Engineer: A loop serine takes hydrogen bonds from both backbone and side chain of our nanobody's CDR3. It belongs to the target, a sulfatase-modifying factor enzyme-like domain-containing protein from Cytophagia.

Target: MKAIALWFFALAPMFFAGDSKECAPCNKQDTQYLCASNTLPVNSRLCIDITEVPAYVYKDYLASLAQKHGRESVEFKNAEPNYSLWAEVFAGYSEEELKEKFIASDELALMPIMGISYEQAKNFAAWRTETMHAYLNEMSKSDRAAFPKKFKFRLPTENEWARIRFLIQDKRMLKQLEKIAKTNESSFKLSKSDLLKDNPKIKPVYFEAAEDIGFYNVFGNVAEMTSTEGVAMGGSWKVPNSTKAFTQSFSYEGASAAVGIRMIFEIIE

Starting nanobody: QLQLVESGGGLVQAGGSMRLSCAASRNISDDEVGWHRQAPGKQRELVAKIVIRWIKYADSVKGRFTISRDNTKNTVYLQMNSLKVEDTAVYYCAAARVFLGIDYWGQGTQVTVSS

Co-folded model of the target and the binder:
Amino acid sequence: MKAIALWFFALAPMFFAGDSKECAPCNKQDTQYLCASNTLPVNSRLCIDITEVPAYVYKDYLASLAQKHGRESVEFKNAEPNYSLWAEVFAGYSEEELKEKFIASDELALMPIMGISYEQAKNFAAWRTETMHAYLNEMSKSDRAAFPKKFKFRLPTENEWARIRFLIQDKRMLKQLEKIAKTNESSFKLSKSDLLKDNPKIKPVYFEAAEDIGFYNVFGNVAEMTSTEGVAMGGSWKVPNSTKAFTQSFSYEGASAAVGIRMIFEIIE
Amino acid sequence: QLQLVESGGGLVQAGGSMRLSCAASRNISDDEVGWHRQAPGKQRELVAKIVIRWIKYADSVKGRFTISRDNTKNTVYLQMNSLKVEDTAVYYCAAARVFLGIDYWGQGTQVTVSS
Repeated sequence: MKAIALWFFALAPMFFAGDSKECAPCNKQDTQYLCASNTLPVNSRLCIDITEVPAYVYKDYLASLAQKHGRESVEFKNAEPNYSLWAEVFAGYSEEELKEKFIASDELALMPIMGISYEQAKNFAAWRTETMHAYLNEMSKSDRAAFPKKFKFRLPTENEWARIRFLIQDKRMLKQLEKIAKTNESSFKLSKSDLLKDNPKIKPVYFEAAEDIGFYNVFGNVAEMTSTEGVAMGGSWKVPNSTKAFTQSFSYEGASAAVGIRMIFEIIE
Repeated sequence: QLQLVESGGGLVQAGGSMRLSCAASRNISDDEVGWHRQAPGKQRELVAKIVIRWIKYADSVKGRFTISRDNTKNTVYLQMNSLKVEDTAVYYCAAARVFLGIDYWGQGTQVTVSS
């Protein structure tokens, strides 16, 4: 009230830049620097994505490779998802239809990226890091100073992934999340504009709106790669959690339709 | 760099309607955009947001508020109908190039709903 009332009473043209560092999904943090967009702090040096990485972000990565190296390049072809695995998830669509929907439309945009290998995920993380550096270099010096000079995106360790629980302050909410993990069931009501009508096995990255804690799809949907190849966390539409949901890991081999990514933003300096 | 400027706030009677506008200094068609509000003594909360074609509303405003975007004018709107005293707050426009960079916020516009 009082801070807002003082601002309100200024009455001058209200065009001075409102660069407030407070936002509704952000917890106050003791880090020296802001987390990257889409991440929240899990400690003083680490922020973690609040959603699984959506397909449209990976599409942006592929587009960047195409622009830099060409669509026939080794770099582009090595980055392409295994589209045949997507047909296992989206019943009633061929691999070719799903690739076309991914490339030429927004129909899959909010689905979690899946069917990528561990190496593809690491290369995507490197691209995200480089792209954020380029974006920050276009900022004013004062705005840029809110962000660390050295940082990287990477896959979380199992323990880092599990730190999401420390952002959950309500023990009732923790119990509800663990119950959802055990059943692999989601409480999200799909609106009329959901993109695929054949009841896919995966759901948009904003499914399971856990607005009280600021994280989505912590359990279920796709399992989320860790920094250990072949190890993922959170369970999936295919393999539910059992008991110790925040510490239970899941194995996978190569690329899987049940495995996606949620990344760490690491503050280095 | 992105600048966001809200307009359209003010005083309205309960049951009335109001439309907020948020003008962006660049194209925001690929940004996550939304509206948040902060009532006196409360934390800032999400009101509505658009990510690609997906729209999410806070439960307290569903059916009464509508978010929309005009990409040709780089403008985001919030149409508020059936306003209640509880909707009294400073309303903030927000935009982010999701997964990259930072969140941008406008300066806020006061909405006051009187009974």

Analyst: That is target S37, numbering each chain sequentially rather than by an antibody scheme. Every structure and outcome here is computed, with nothing measured.

Engineer: Is the I52E, L100G variant better than the start, worse, or the same?

Analyst: Predicted to be far worse. Binder I52 rests against target Y56, D106 and A109, and binder L100 against target T131. The variant has no reliable pose, so I can only infer that glutamate is repelled by target D106, or that glycine gives up useful packing.

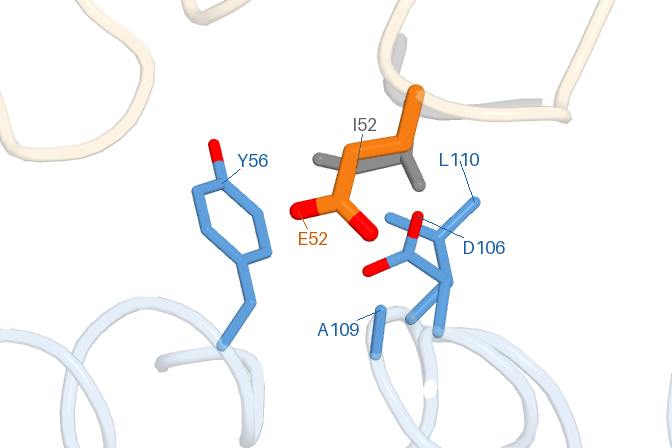
I52E laid onto the starting pose near target Y56, D106 and A109, with the old side chain gray, the new orange and target residues blue. In every panel, a dashed line is a polar contact in that particular model; the description keeps to bonds found in a majority of the models.

Engineer: Can I order G101R with I102L without losing binding?

Analyst: No, predicted binding drops sharply. Binder G101 pairs backbones with target S37, while binder I102 touches target M139 and F147. The variant cannot be placed with confidence. Arginine may not fit where glycine approaches so closely, but neither edit is isolated.

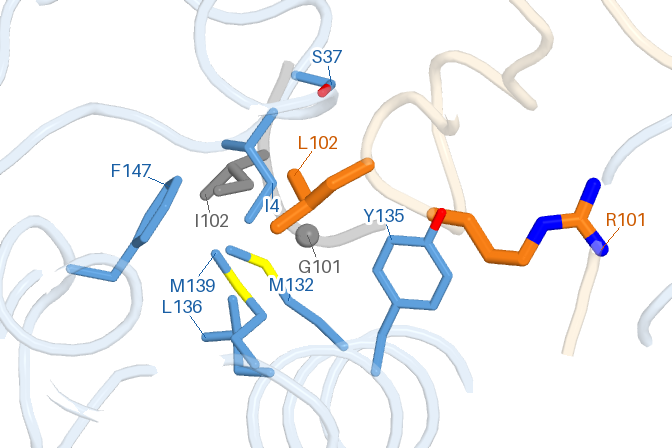
G101R and I102L near target S37, M139 and F147.

Engineer: I need something at least as good as the start. Does R53Y with I102P clear that bar?

Analyst: Yes, it is predicted to surpass it, and becomes the current lead. The pose shifts, and binder position 53 trades target D106 for L110 and K192. Binder P102 keeps target M139 and F147 and adds Y135 and L136. Proline may brace the loop against that hydrophobic patch, though either edit could be responsible.

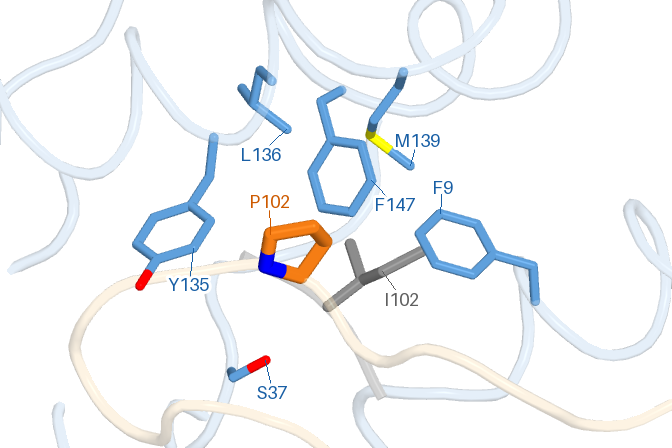
I102P beside target Y135, L136, M139 and F147.

Engineer: Does V51Y with Y53F help or hurt?

Analyst: It hurts badly in the prediction. Binder V51 lies against target Y206, and binder Y53 against target L110 and K192. No dependable pose emerges, so crowding from the larger ring at 51 is only a guess.

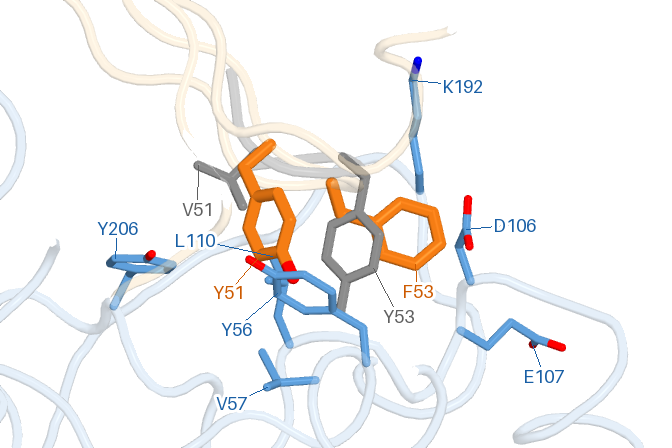
V51Y and Y53F laid onto the earlier pose near target L110, K192 and Y206.

Engineer: How does Y53F with A95L compare with the current lead?

Analyst: Far worse, as modelled. Binder F53 leaves target L110 and K192 for D106 and L190 in a shifted pose. Binder position 95 has no steady target contact either way. The missing hydroxyl could matter, or leucine could disturb the base of CDR3.

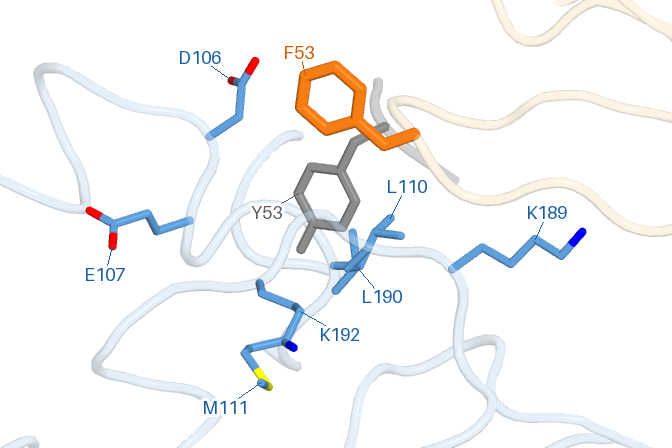
Y53F among target D106, L110, L190 and K192.

Engineer: Is A96F safe to order?

Analyst: No, binding is expected to drop. Binder A96 only grazes target S37, and phenylalanine finds no lasting partner. The pose moves and binder R97 loses target Y135, suggesting that the ring displaces the loop and offers nothing in return.

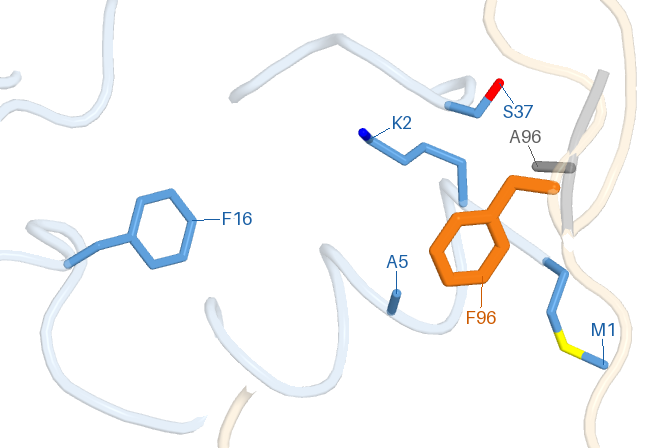
A96F near target F16 and S37.

Engineer: Does L100N with D103M at least match the current lead?

Analyst: No, it is predicted to fall short. Binder N100 keeps target W127 and T131 but loses V57, and binder M103 gives up the hydrogen bond to target S37. A polar amide probably suits that largely nonpolar surface less than leucine does, though either loss could count.

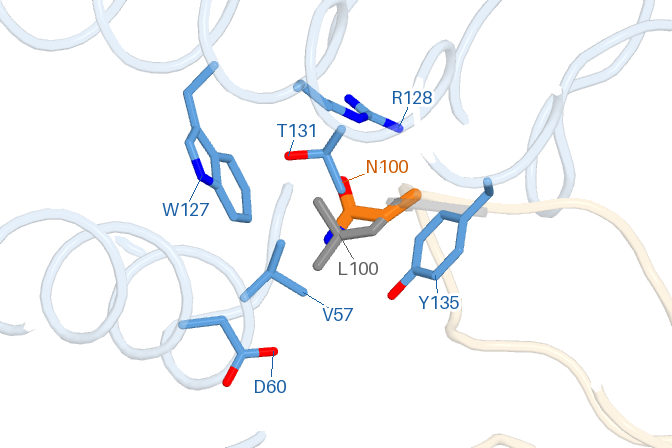
L100N beside target V57, W127 and T131.

Engineer: Do V98N and G101Y together help or hurt?

Analyst: They hurt predicted binding severely. In the current lead, binder V98 touches target N38, and the backbone of binder G101 bonds to target S37. The variant's pose is uncertain. Both pairs that replace G101 fare badly, which hints that a side chain is unwelcome there.

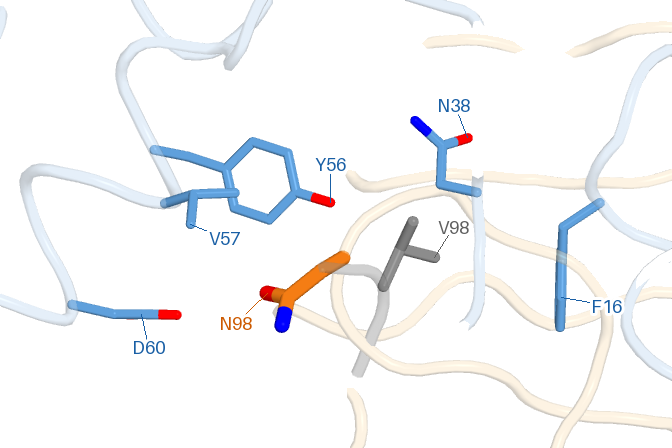
V98N laid onto the earlier pose near target N38, Y56 and V57.

Engineer: Is F99G better, worse, or the same?

Analyst: Predicted to be better, so it joins R53Y and I102P in the current lead. Binder F99 contacts target N38, D49, V53, P54, V57 and R128. Glycine surrenders that packing, keeps the backbone bond to target R128 and gains backbone bonding to S37. As the pose shifts, binder Y53 and W54 reach target F188, though binder D103 loses its bond to target S37. Glycine's flexibility probably lets the main chain settle against that serine.

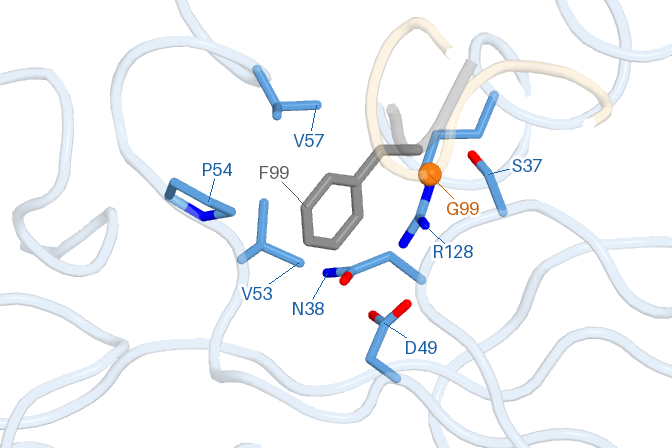
F99G among target S37, N38, V57 and R128.

Engineer: Can I order K56S with V98Y without worrying?

Analyst: Yes, predicted binding holds about steady, although the current lead stays. Binder S56 loses the lysine's contact with target E211. Binder Y98 keeps target N38, trades Y56 for P54 and V57, and hydrogen-bonds to T51. The shifted pose also gives binder E32 new hydrogen bonds. Gains and losses may cancel.

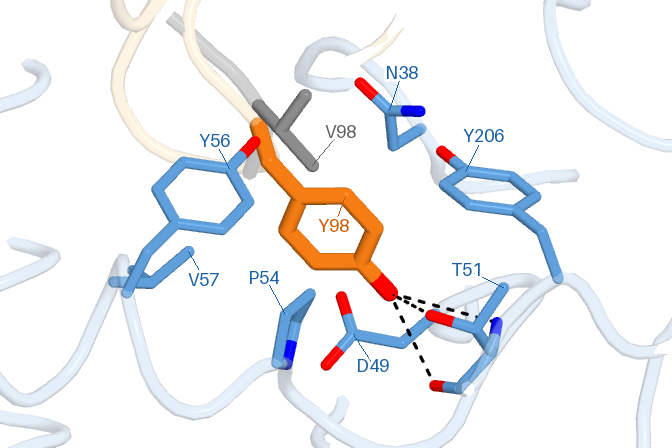
V98Y near target N38, T51, P54 and V57.

Engineer: Does G99L clear the bar set by the current lead?

Analyst: No, it falls short in the prediction. Binder L99 recovers much of the phenylalanine's packing, including target V53, P54 and V57, but both it and binder R97 lose their backbone bonds to target S37. Those bonds appear to be worth more here than hydrophobic bulk.

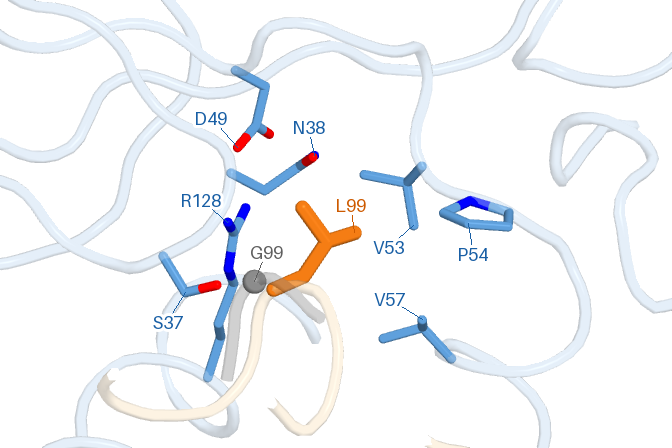
G99L among target S37, V53, P54 and V57.

Engineer: Does G99R with L100Y help or hurt?

Analyst: It is computed to hurt greatly. Binder R99 hydrogen-bonds to target T51 and Y206, and binder Y100 to target D60. Yet the pose moves, and binder positions 97 and 99 again lose their bonds to target S37. The added contacts seemingly cannot compensate.

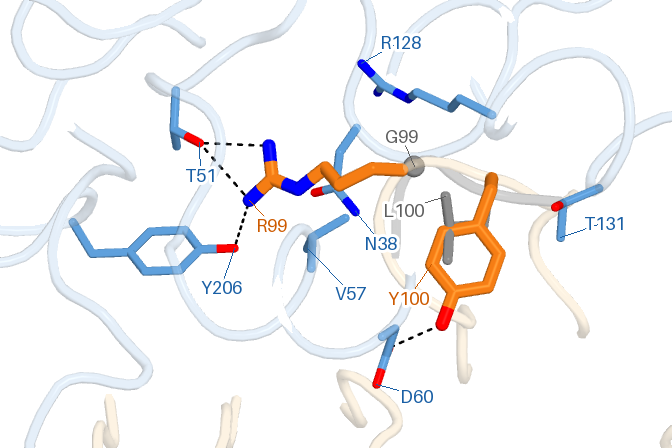
G99R and L100Y near target T51, D60, R128 and Y206.

Engineer: Is W54H with D103Y better, worse, or the same?

Analyst: Better, by prediction, and both edits enter the current lead. Binder H54 keeps target Y206 but releases F188, while binder Y103 touches target S37 as the aspartate does. Binder L100 gains a backbone bond with target M132, and binder Y104 meets target Y135. The edited residues' own contacts don't explain the gain, so it may come through their neighbours.

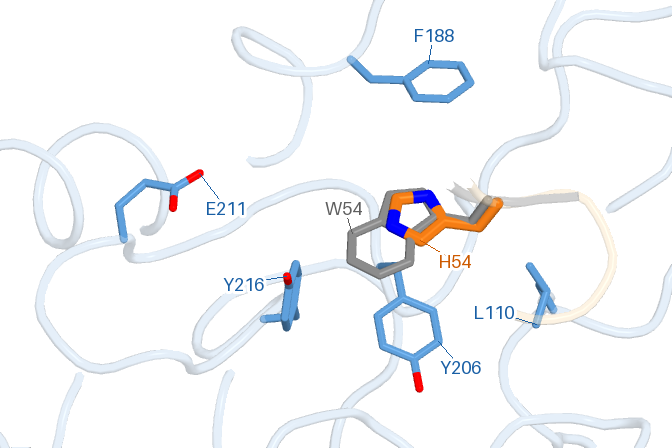
W54H beside target F188 and Y206.

Engineer: Can I order V51F with L100F and keep binding?

Analyst: No, expect a steep drop. Binder F51 adds target Y56 and L110 to Y206, but the pose shifts and binder I52 loses target Y56. Binder F100 stays on target V57 and W127 while losing the backbone bond to M132. Either ring may be too bulky for the existing fit.

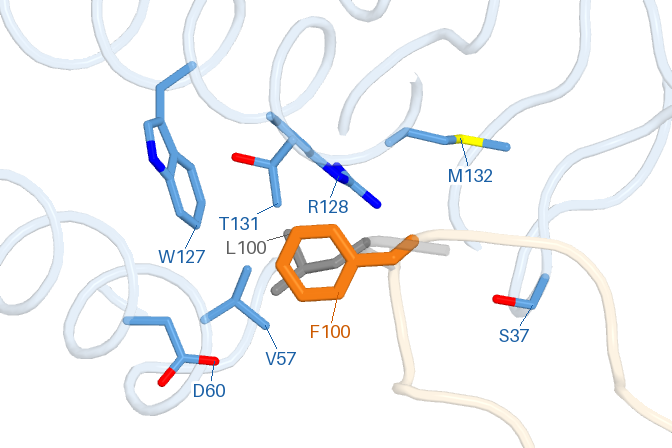
L100F near target V57, W127 and M132.

Engineer: Which design ranks highest overall?

Analyst: The one carrying R53Y, W54H, F99G, I102P and D103Y, predicted to bind far better than the start, with a confidently modelled interface.

Its sequence: QLQLVESGGGLVQAGGSMRLSCAASRNISDDEVGWHRQAPGKQRELVAKIVIYHIKYADSVKGRFTISRDNTKNTVYLQMNSLKVEDTAVYYCAAARVGLGPYYWGQGTQVTVSS

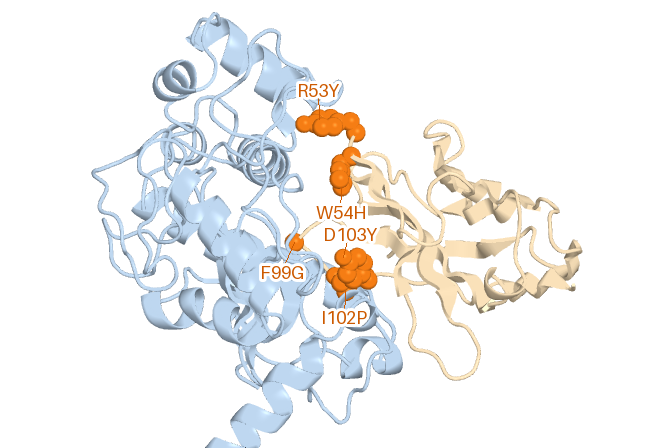
The whole final complex, with the target pale blue, the binder pale orange and side chains that differ from the start as orange spheres.

Engineer: What does this target want from a binder?

Analyst: The predictions favor a CDR3 whose backbone bonds to target S37 through binder R97, G99 and G101. The clearest evidence is at 99, where glycine outranks both phenylalanine and leucine. On evidence from paired edits, they also favor binder L100 against target V57 and W127, binder P102 in the hydrophobic patch around target M139 and F147, and binder Y103 beside the serine.

In CDR2, they favor modest aliphatic side chains at 51 and 52, with binder Y53 on target L110 and binder H54 on target Y206. Binder positions 56 and 98 tolerate at least one joint change. Avoid bulk at binder 96 and 99. More tentatively, avoid rings at 51, acid at 52, replacing the leucine at 100 and large side chains at 101.